The target is the signal recognition particle 19 kDa protein from archaea, an RNA-binding part of the machinery that directs new proteins to the membrane. The site combines its N-terminal tail, a leucine-bearing loop, the end of a strand, and a polar loop leading into a helix.

Target sequence: MKQPGKRVIWPANLDSTKSREEGRKLAKGLAVQAPRLEEINEAATRLSLEAEVAAGKSRPRSWWEKGGYVILPKNDARTTMLRSLASEIKKIRAAKSSQEKTRK

Starting nanobody: EVQLVESGGGLVQAGGSLRLSCAASGFIFSIGLGTWYRQAPGKEREWVAAIVGEDYIDYADSVKGRFTISRDNSKNTVYLQMNSLKPEDTAVYYCNVYARDYGGRHGNYWGQGTQVTVSS

Folding the sequences together gives this model.
Amino acid sequence: MKQPGKRVIWPANLDSTKSREEGRKLAKGLAVQAPRLEEINEAATRLSLEAEVAAGKSRPRSWWEKGGYVILPKNDARTTMLRSLASEIKKIRAAKSSQEKTRK
Amino acid sequence: EVQLVESGGGLVQAGGSLRLSCAASGFIFSIGLGTWYRQAPGKEREWVAAIVGEDYIDYADSVKGRFTISRDNSKNTVYLQMNSLKPEDTAVYYCNVYARDYGGRHGNYWGQGTQVTVSS
């Protein structure tokens, strides 16, 4: 049972590699490719949002995909929240790409 | 012990402007999400605007281009600048904030509302 005032966010909700039937809730161009739970958690932190990570869980319609989910605050600005998470993940990836070094 | 104090409402002629403020007082450490709603007498509550972080802003179609939501993190305050006001904007305006307190807990907080009346 979900906690009052909170919403489950599955990685599929912002995943550009998933169809809407598979759980994507953003337009494909706004979504991010194969987001990970740790990226969603870091994005939430940057936005001053509480994220509770529940690893190893699956969506009812994708029980074979045990990637887990994140619990975030519930409100009527759901699309804006999903957009903010996806955009922050893109920034996180861009920053890590700039810091990555390929060695010998 | 978190309290939201809404201010800036009042009576204004059509075409005028008002700026609503929603200040989080008490032991707020940070605001993550600010949202404005409004409710006219006899109508259902209507979502108006939202801000997540600094850049993630959205508006209801009925106010887009006329209203601007913003925030000031140093004051733990969310604002709603309302321009080109119409009689249809008459309502009680409510602030909703998702914020973290100094105890590390997150909560969803509502103000008590501020009346905006737009006369023709």

Residues are numbered sequentially along each chain, without an antibody numbering scheme. All structures and changes in binding described here come from computation, not experiment. Each trial edits the nanobody's parent sequence, the best design so far, and is compared with it.

At the start, nanobody framework residues Tyr37, Arg45 and Trp47 gather around target Asp76. CDR2 lies against the helix, while CDR1 and CDR3 meet the loops and strand.

## Trial 1: CDR1 and CDR3

The edits are L33F, H106Y and N108S. Leu33 packs against target Asn75, His106 hydrogen-bonds to target Glu50, and Asn108 grazes target Gly5 and Lys74.

The set is predicted to be very helpful and becomes the parent sequence. Phe33 reaches target Leu49, Pro73 and Met81 as well as Asn75. Tyr106 lies along target residues 48 to 50, and the backbones of Tyr106 and Ser108 bond to target Gln3 and Lys2, respectively. A better-filled hydrophobic patch and a secured tail probably both contribute, though the credit cannot be divided.

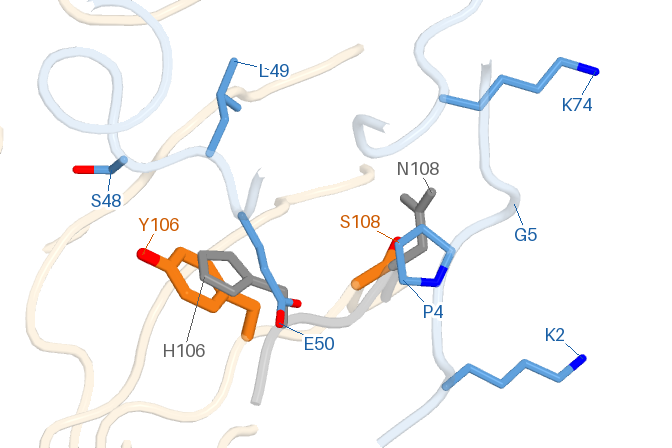
H106Y and N108S near target Lys2, Pro4 and Glu50, with old side chains gray, new ones orange and target residues blue. In every panel, a dashed line is a polar contact in that particular model; a bond that most other predictions lack is treated as absent in the text.

## Trial 2: positions 30 and 98

S30R replaces a serine that hydrogen-bonds to target Ser48. Y98S replaces a ring that packs against target Pro4, Leu49 and Pro73 and bonds to the Glu50 backbone.

The prediction is strongly harmful. Arg30 merely rests against target Ser48, Ser98 keeps only target Pro73, and nanobody residues 106, 108 and 109 lose contacts with the tail. The tyrosine may support that whole arrangement.

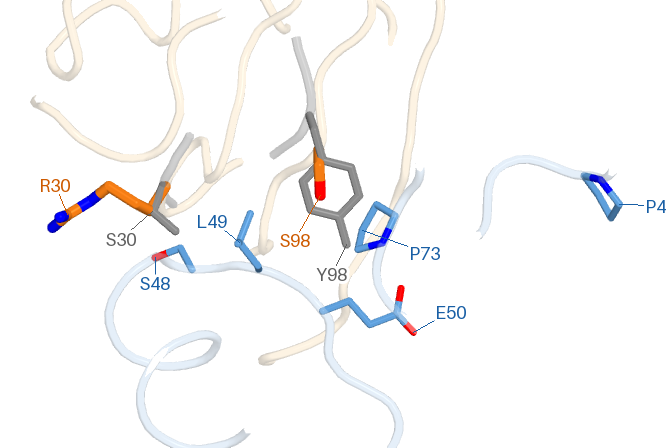
Y98S and S30R with target Pro4, Ser48, Leu49 and Pro73.

## Trial 3: positions 31 and 109

I31V shortens a residue that brushes target Leu47 and Ser48, and Y109N removes a ring lying against target Met1.

These edits are predicted to be very harmful, and no reliable binding pose emerges. Such modest contacts do not readily explain so large an effect.

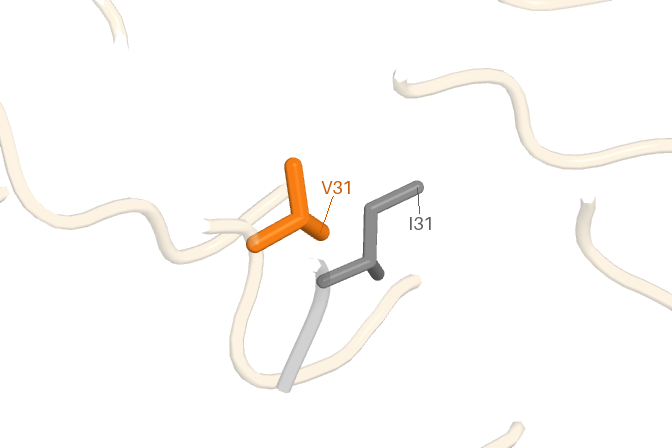
I31V, with no target residue near enough to be drawn.

## Trial 4: positions 56 and 58

Y56I and D58E both fall in CDR2. Tyr56 packs against target Leu47 and the helix, hydrogen-bonding to Ser87, Glu88 and Lys91. Asp58 hardly reaches target Thr80.

The pair is predicted to be helpful and is carried forward. Ile56 gives up those bonds and settles against target Thr80, Arg83 and Ser84. Glu58 lies along target residues 77 to 79, bonding to the Arg78 and Thr79 backbones and the Thr79 side chain. Its extra methylene probably brings the carboxylate within reach of backbone amides near the start of the helix, a favorable place for negative charge.

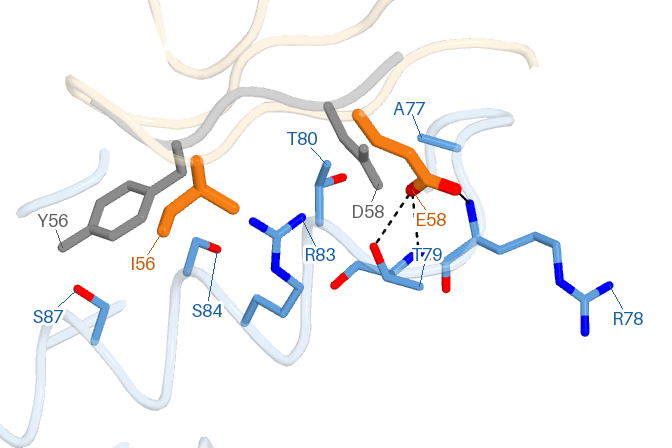
Y56I and D58E beside target Arg78, Thr79, Thr80, Arg83 and Ser84.

## Trial 5: positions 57, 58 and 106

This trial combines I57L, E58D and Y106N. Ile57 bonds through its backbone to target Arg83, Glu58 holds target residues 77 to 79, and Tyr106 covers target residues 48 to 50.

The combination is predicted to be severely harmful, leaving the complex without a dependable pose. Shortening the acid and removing the ring plausibly weaken two separate anchors at once.

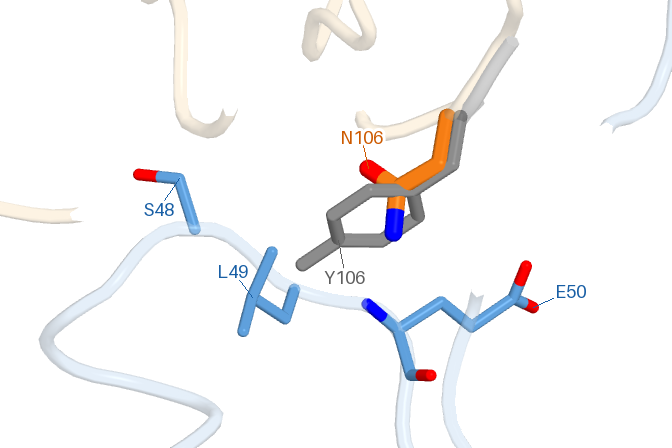
Y106N laid onto the earlier design's pose, near target Ser48, Leu49 and Glu50.

## Trial 6: positions 30, 57 and 98

The edits are S30T, I57Y and Y98R. Ser30 bonds to target Ser48, the Ile57 backbone to target Arg83, and Tyr98 sits among target Pro4, Leu49 and Pro73.

A very harmful effect is predicted. Tyr57 keeps the backbone bond, but Thr30 and Arg98 only skim the target, and CDR3 loses contacts with the tail. A flexible, charged arginine is probably a poor substitute for a ring on this nonpolar surface.

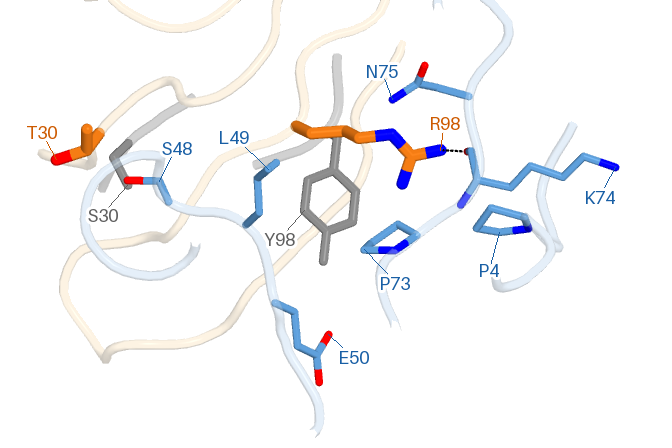
Y98R and S30T with target Pro4, Ser48, Leu49 and Pro73.

## Trial 7: positions 30 and 106

S30Y enlarges the serine bonded to target Ser48. Y106K replaces the tyrosine that spans target residues 48 to 50 and bonds to Gln3.

Together they are predicted to be highly harmful. The pose shifts: Tyr30 bonds to target Ser48 through its backbone, and Lys106 reaches target Thr45. Nanobody Asp55 gains a salt bridge to target Lys91, but bonds to target Asp76 and Arg83 disappear. The new polar contacts apparently do not make up for the disturbed fit.

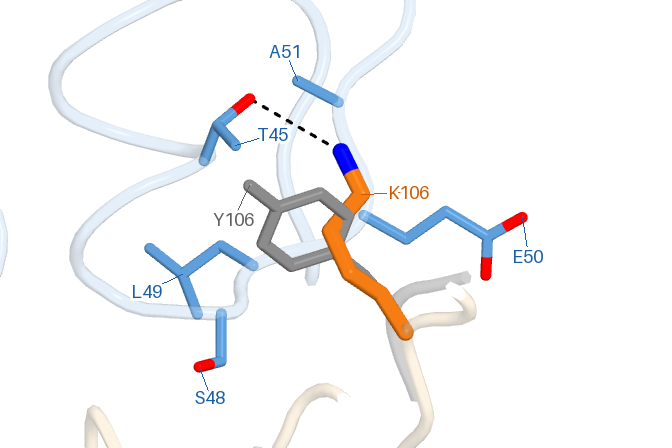
Y106K near target Thr45, Ser48 and Glu50, with the old binder laid onto the new pose.

## Trial 8: positions 56 and 98

I56L changes the branching of a side chain resting on target Thr80, Arg83 and Ser84. Y98N puts a small amide in place of the ring on target Pro4, Leu49 and Pro73.

The result is predicted to be very harmful, with no convincing pose. Loss of the ring is the likelier cause, given the other edits at 98, although the leucine is not tested alone.

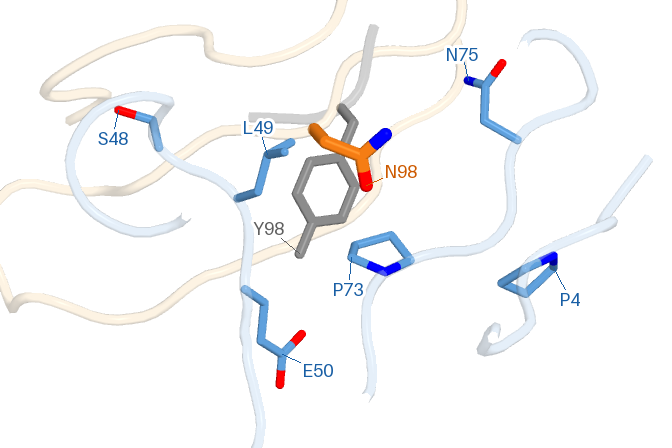
Y98N among target Pro4, Leu49, Glu50 and Pro73.

## Trial 9: positions 32, 33 and 58

Here G32L, F33T and E58L come together. Gly32 lies just beside target residues 47 to 49, Phe33 fills the patch around target Leu49 and Met81, and Glu58 bonds to target Arg78 and Thr79.

The prediction is severely harmful, and the nanobody's placement becomes uncertain. Threonine probably underfills the patch, leucine cannot make the glutamate's hydrogen bonds, and a side chain at 32 may crowd the target.

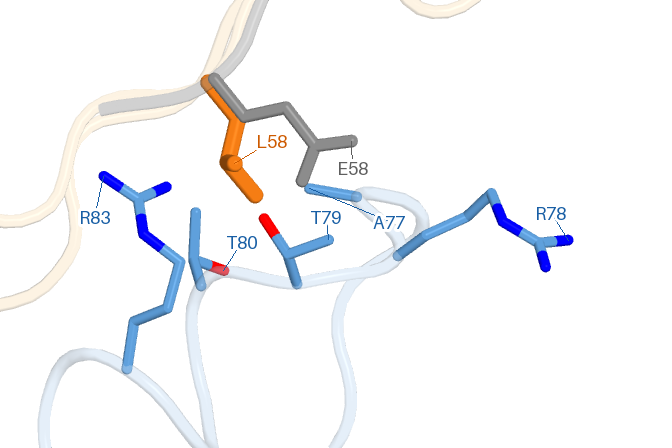
E58L laid onto the earlier design's pose, beside target Arg78, Thr79 and Thr80.

## Trial 10: positions 30, 31 and 109

The edits are S30D, I31L and Y109R. Ser30 bonds to target Ser48, Ile31 brushes target Leu47 and Ser48, and Tyr109 packs against target Met1.

This set is predicted to be harmful. Asp30 and Leu31 make only glancing contact, and Arg109 finds no stable partner. Nanobody Trp110 takes over target Met1, yet the backbone bonds to target Lys2 and Gln3 vanish. A looser tail may account for the decline.

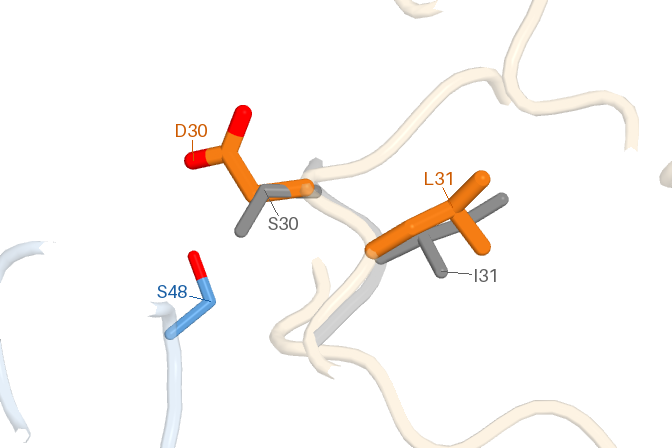
I31L and S30D near target Ser48.

## Trial 11: positions 57, 98 and 108

I57D and S108K alter residues whose backbones bond to target Arg83 and Lys2, respectively. Y98M replaces the ring against target Pro4, Leu49 and Pro73.

The three are predicted to be strongly harmful. Asp57 retains its bond, but Met98 touches only target Pro73, and Lys108 leaves the tail to graze target Lys74. Hydrophobicity alone seems insufficient at 98, though the lysine may share responsibility.

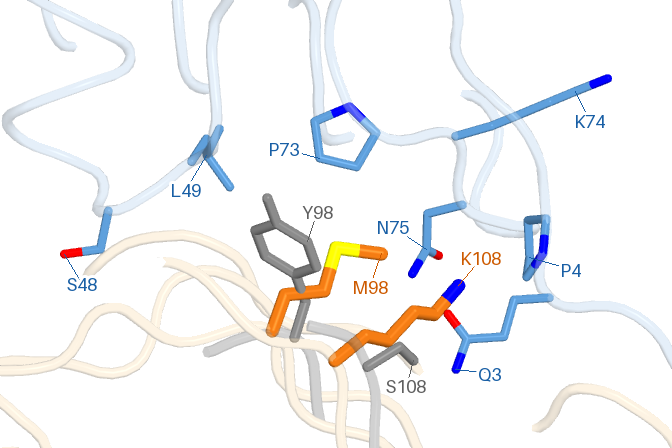
Y98M and S108K with target Pro4, Leu49, Pro73 and Lys74.

## Trial 12: positions 56 and 106

I56Y and Y106H restore two starting residues. Ile56 rests on target Thr80, Arg83 and Ser84, while Tyr106 covers target residues 48 to 50 and bonds to Gln3.

The reversal is predicted to be harmful. Tyr56 recovers its bonds to target Ser87, Glu88 and Lys91, and His106 bonds to the target Ser48 backbone but loses Gln3. Extra hydrogen bonds along the helix evidently do not guarantee improvement; close packing and a held tail may matter more.

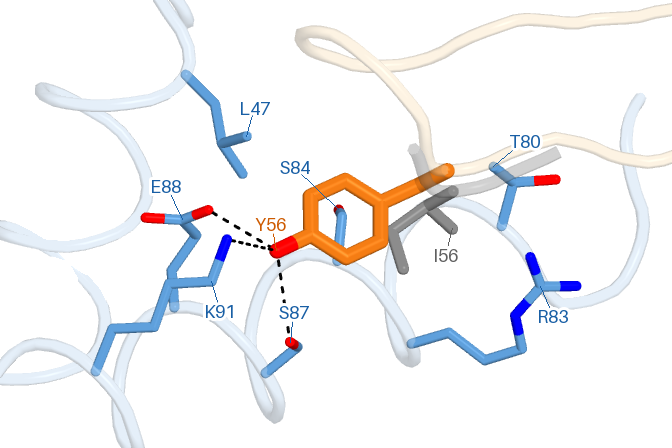
I56Y beside target Ser84, Ser87, Glu88 and Lys91.

## Trial 13: positions 55, 98 and 106

This trial makes D55Q, Y98I and Y106Q. Asp55 scarcely contacts target Lys91, whereas both tyrosines pack against target Leu49 and engage Glu50.

A very harmful change is predicted, and no pose can be trusted. Removing both rings probably strips CDR3 of its main packing surface.

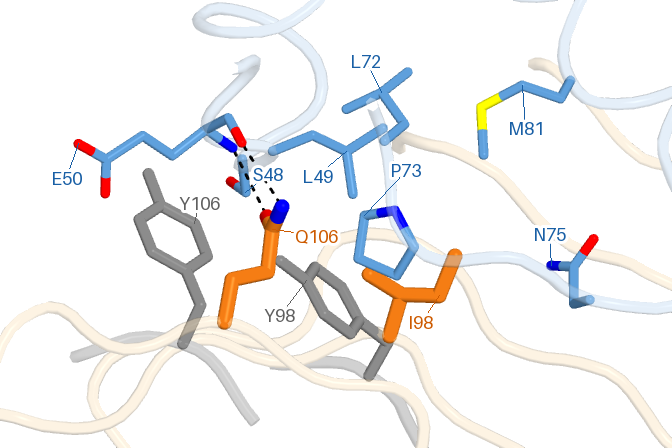
Y106Q and Y98I around target Ser48, Leu49, Glu50 and Pro73.

## Trial 14: positions 30, 52 and 57

The edits are S30G, V52L and I57T. Ser30 bonds to target Ser48, Val52 packs against target Thr80 and Ser84, and the Ile57 backbone bonds to target Arg83.

They are predicted to be helpful, giving a new parent sequence. Gly30 gives up its bond, while Thr57 keeps the one to target Arg83. Leu52 adds packing against target Leu47 and Leu49 and a backbone bond to Ser84. Elsewhere, nanobody Glu54 pairs with target Lys91 and nanobody Thr35 bonds to target Asn75, although Phe33 loses target Pro73. The longer leucine plausibly fills space between the target's loop and helix, but its effect is not isolated.

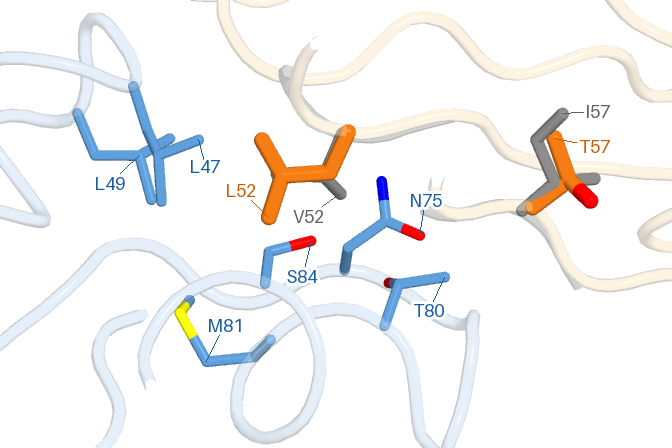
V52L and I57T with target Leu47, Leu49, Thr80 and Ser84.

## Trial 15: positions 33 and 106

F33D puts a charge where phenylalanine meets target Leu49, Asn75, Thr80 and Met81. Y106I replaces the ring along target residues 48 to 50.

The pair is predicted to be very harmful. The nanobody adopts a different pose, with Asp33 bonding to target Ser87 and Lys91, and Ile106 against target Leu47. Burying a carboxylate in the original hydrophobic patch would be costly, which may explain the move.

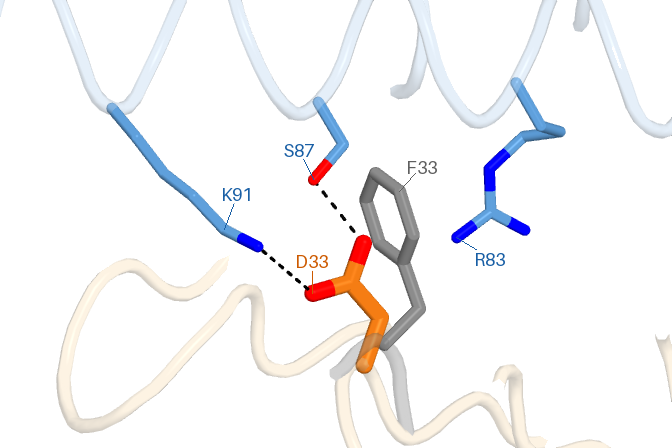
F33D near target Arg83, Ser87 and Lys91, with the old binder laid onto the new pose.

## Trial 16: positions 33, 52 and 106

F33P, L52V and Y106W change three residues that all touch target Leu49. Phe33 and Leu52 also share target Thr80.

The outcome is predicted to be severely harmful, without a credible pose. Proline and valine probably leave the hydrophobic center underfilled, so little can be concluded about tryptophan at 106.

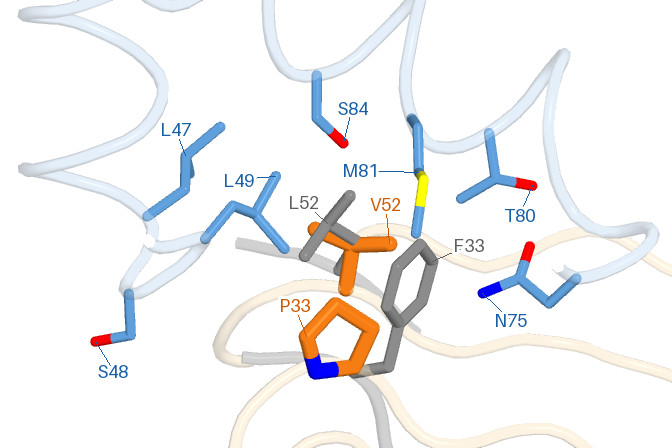
L52V and F33P near target Leu47, Leu49, Thr80 and Met81.

## Trial 17: positions 32, 54 and 58

The edits are G32N, E54S and E58M. Gly32 skirts target residues 47 to 49, Glu54 forms a salt bridge with target Lys91, and Glu58 bonds to the backbone of target residues 78 to 80.

These are predicted to be strongly harmful, and the binding mode is left unresolved. Methionine has roughly glutamate's reach without its carboxylate, suggesting that length is not enough. The lost salt bridge or crowding at 32 could also contribute.

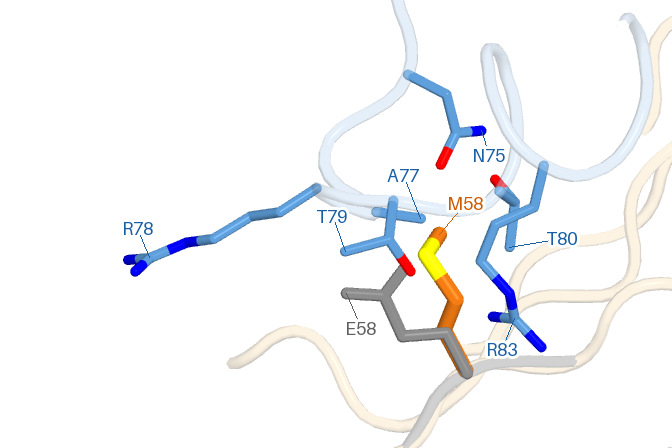
E58M laid onto the earlier design's pose, beside target Arg78, Thr79 and Thr80.

## Trial 18: positions 52, 56 and 109

L52V, I56W and Y109V alter three packing residues. Leu52 links target Leu47 and Leu49 with the helix, Ile56 rests on target Thr80, Arg83 and Ser84, and Tyr109 meets target Met1.

The prediction is highly harmful. Val52 loses both target leucines, Trp56 trades target Thr80 for Ser87, and Val109 still touches target Met1. Valine at 52 served in earlier parent sequences, so a poorly fitting tryptophan or thinner tail packing may add to the cost.

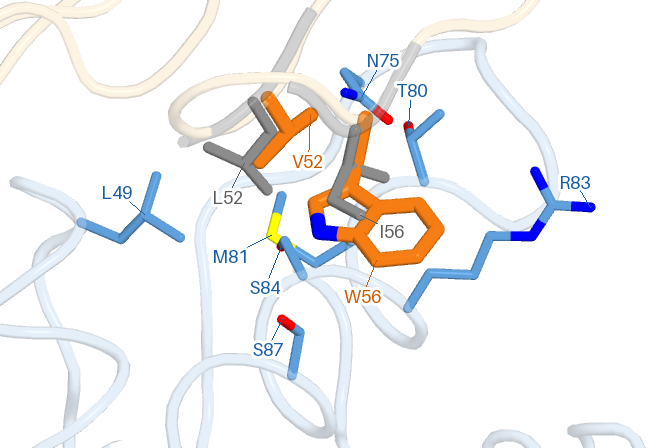
L52V and I56W with target Leu49, Thr80, Arg83, Ser84 and Ser87.

## Trial 19: positions 33, 54 and 98

F33Y adds a hydroxyl to the ring against target Leu49 and Met81. E54L removes the charge paired with target Lys91, and Y98G deletes the side chain on target Pro4, Leu49 and Pro73.

The set is predicted to be very harmful, and no well-defined complex results. The gap at 98 could be enough to explain this, leaving the effect of the added hydroxyl unknown.

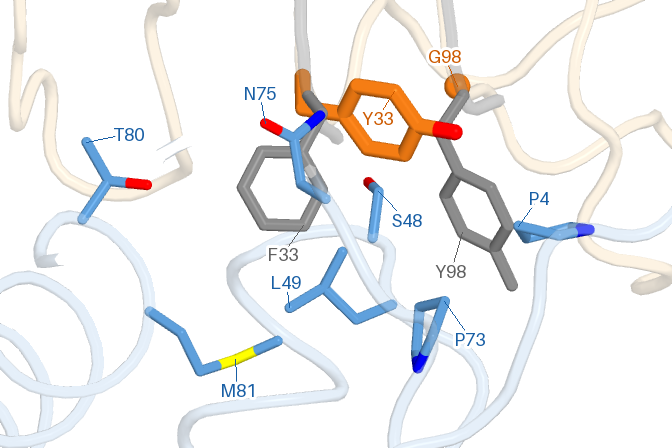
F33Y and Y98G laid onto the earlier design's pose, near target Pro4, Leu49, Pro73 and Met81.

## The design and its site

The best design comes from trial 14 and carries S30G, L33F, V52L, Y56I, I57T, D58E, H106Y and N108S. Its modelled interface is confident, and it is predicted to bind far better than the starting nanobody.

Final sequence: EVQLVESGGGLVQAGGSLRLSCAASGFIFGIGFGTWYRQAPGKEREWVAAILGEDITEYADSVKGRFTISRDNSKNTVYLQMNSLKPEDTAVYYCNVYARDYGGRYGSYWGQGTQVTVSS

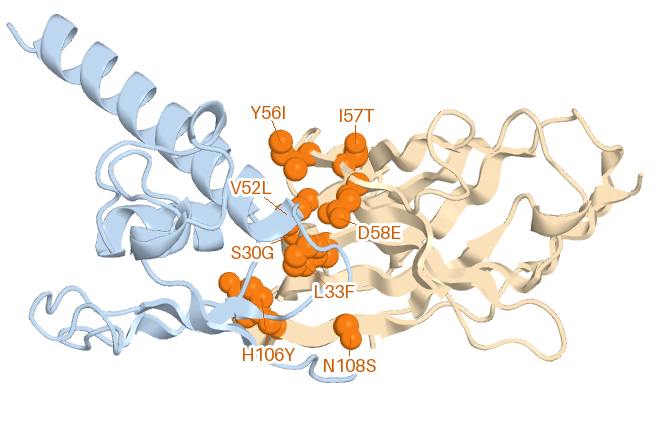
The final complex, with the target pale blue, the nanobody pale orange and side chains that differ from the start as orange spheres.

The predictions favor a nonpolar and aromatic cluster around target Leu49, formed by nanobody Phe33, Leu52, Tyr98 and Tyr106. The evidence is most consistent for Tyr98, since every variant replacing it fares much worse, although always alongside other edits. Next to this cluster, they favor holding the target's tail with backbone bonds from nanobody positions 106 and 108 and packing from Tyr109.

Along the helix, the favored nanobody has a compact isoleucine at 56, a glutamate at 58 long enough to reach the backbone of target residues 78 to 80, and Glu54 opposite target Lys91. Framework Tyr37 and Trp47 remain against target Asp76. Position 57 bonds through its backbone with several different side chains, and the hydrogen bond from position 30 appears dispensable.

The predictions argue against small or charged residues in the hydrophobic center, a shortened or uncharged side chain at 58, and edits that release the target's tail. More tentatively, they also disfavor bulky rings at 56 and larger residues in place of Gly32.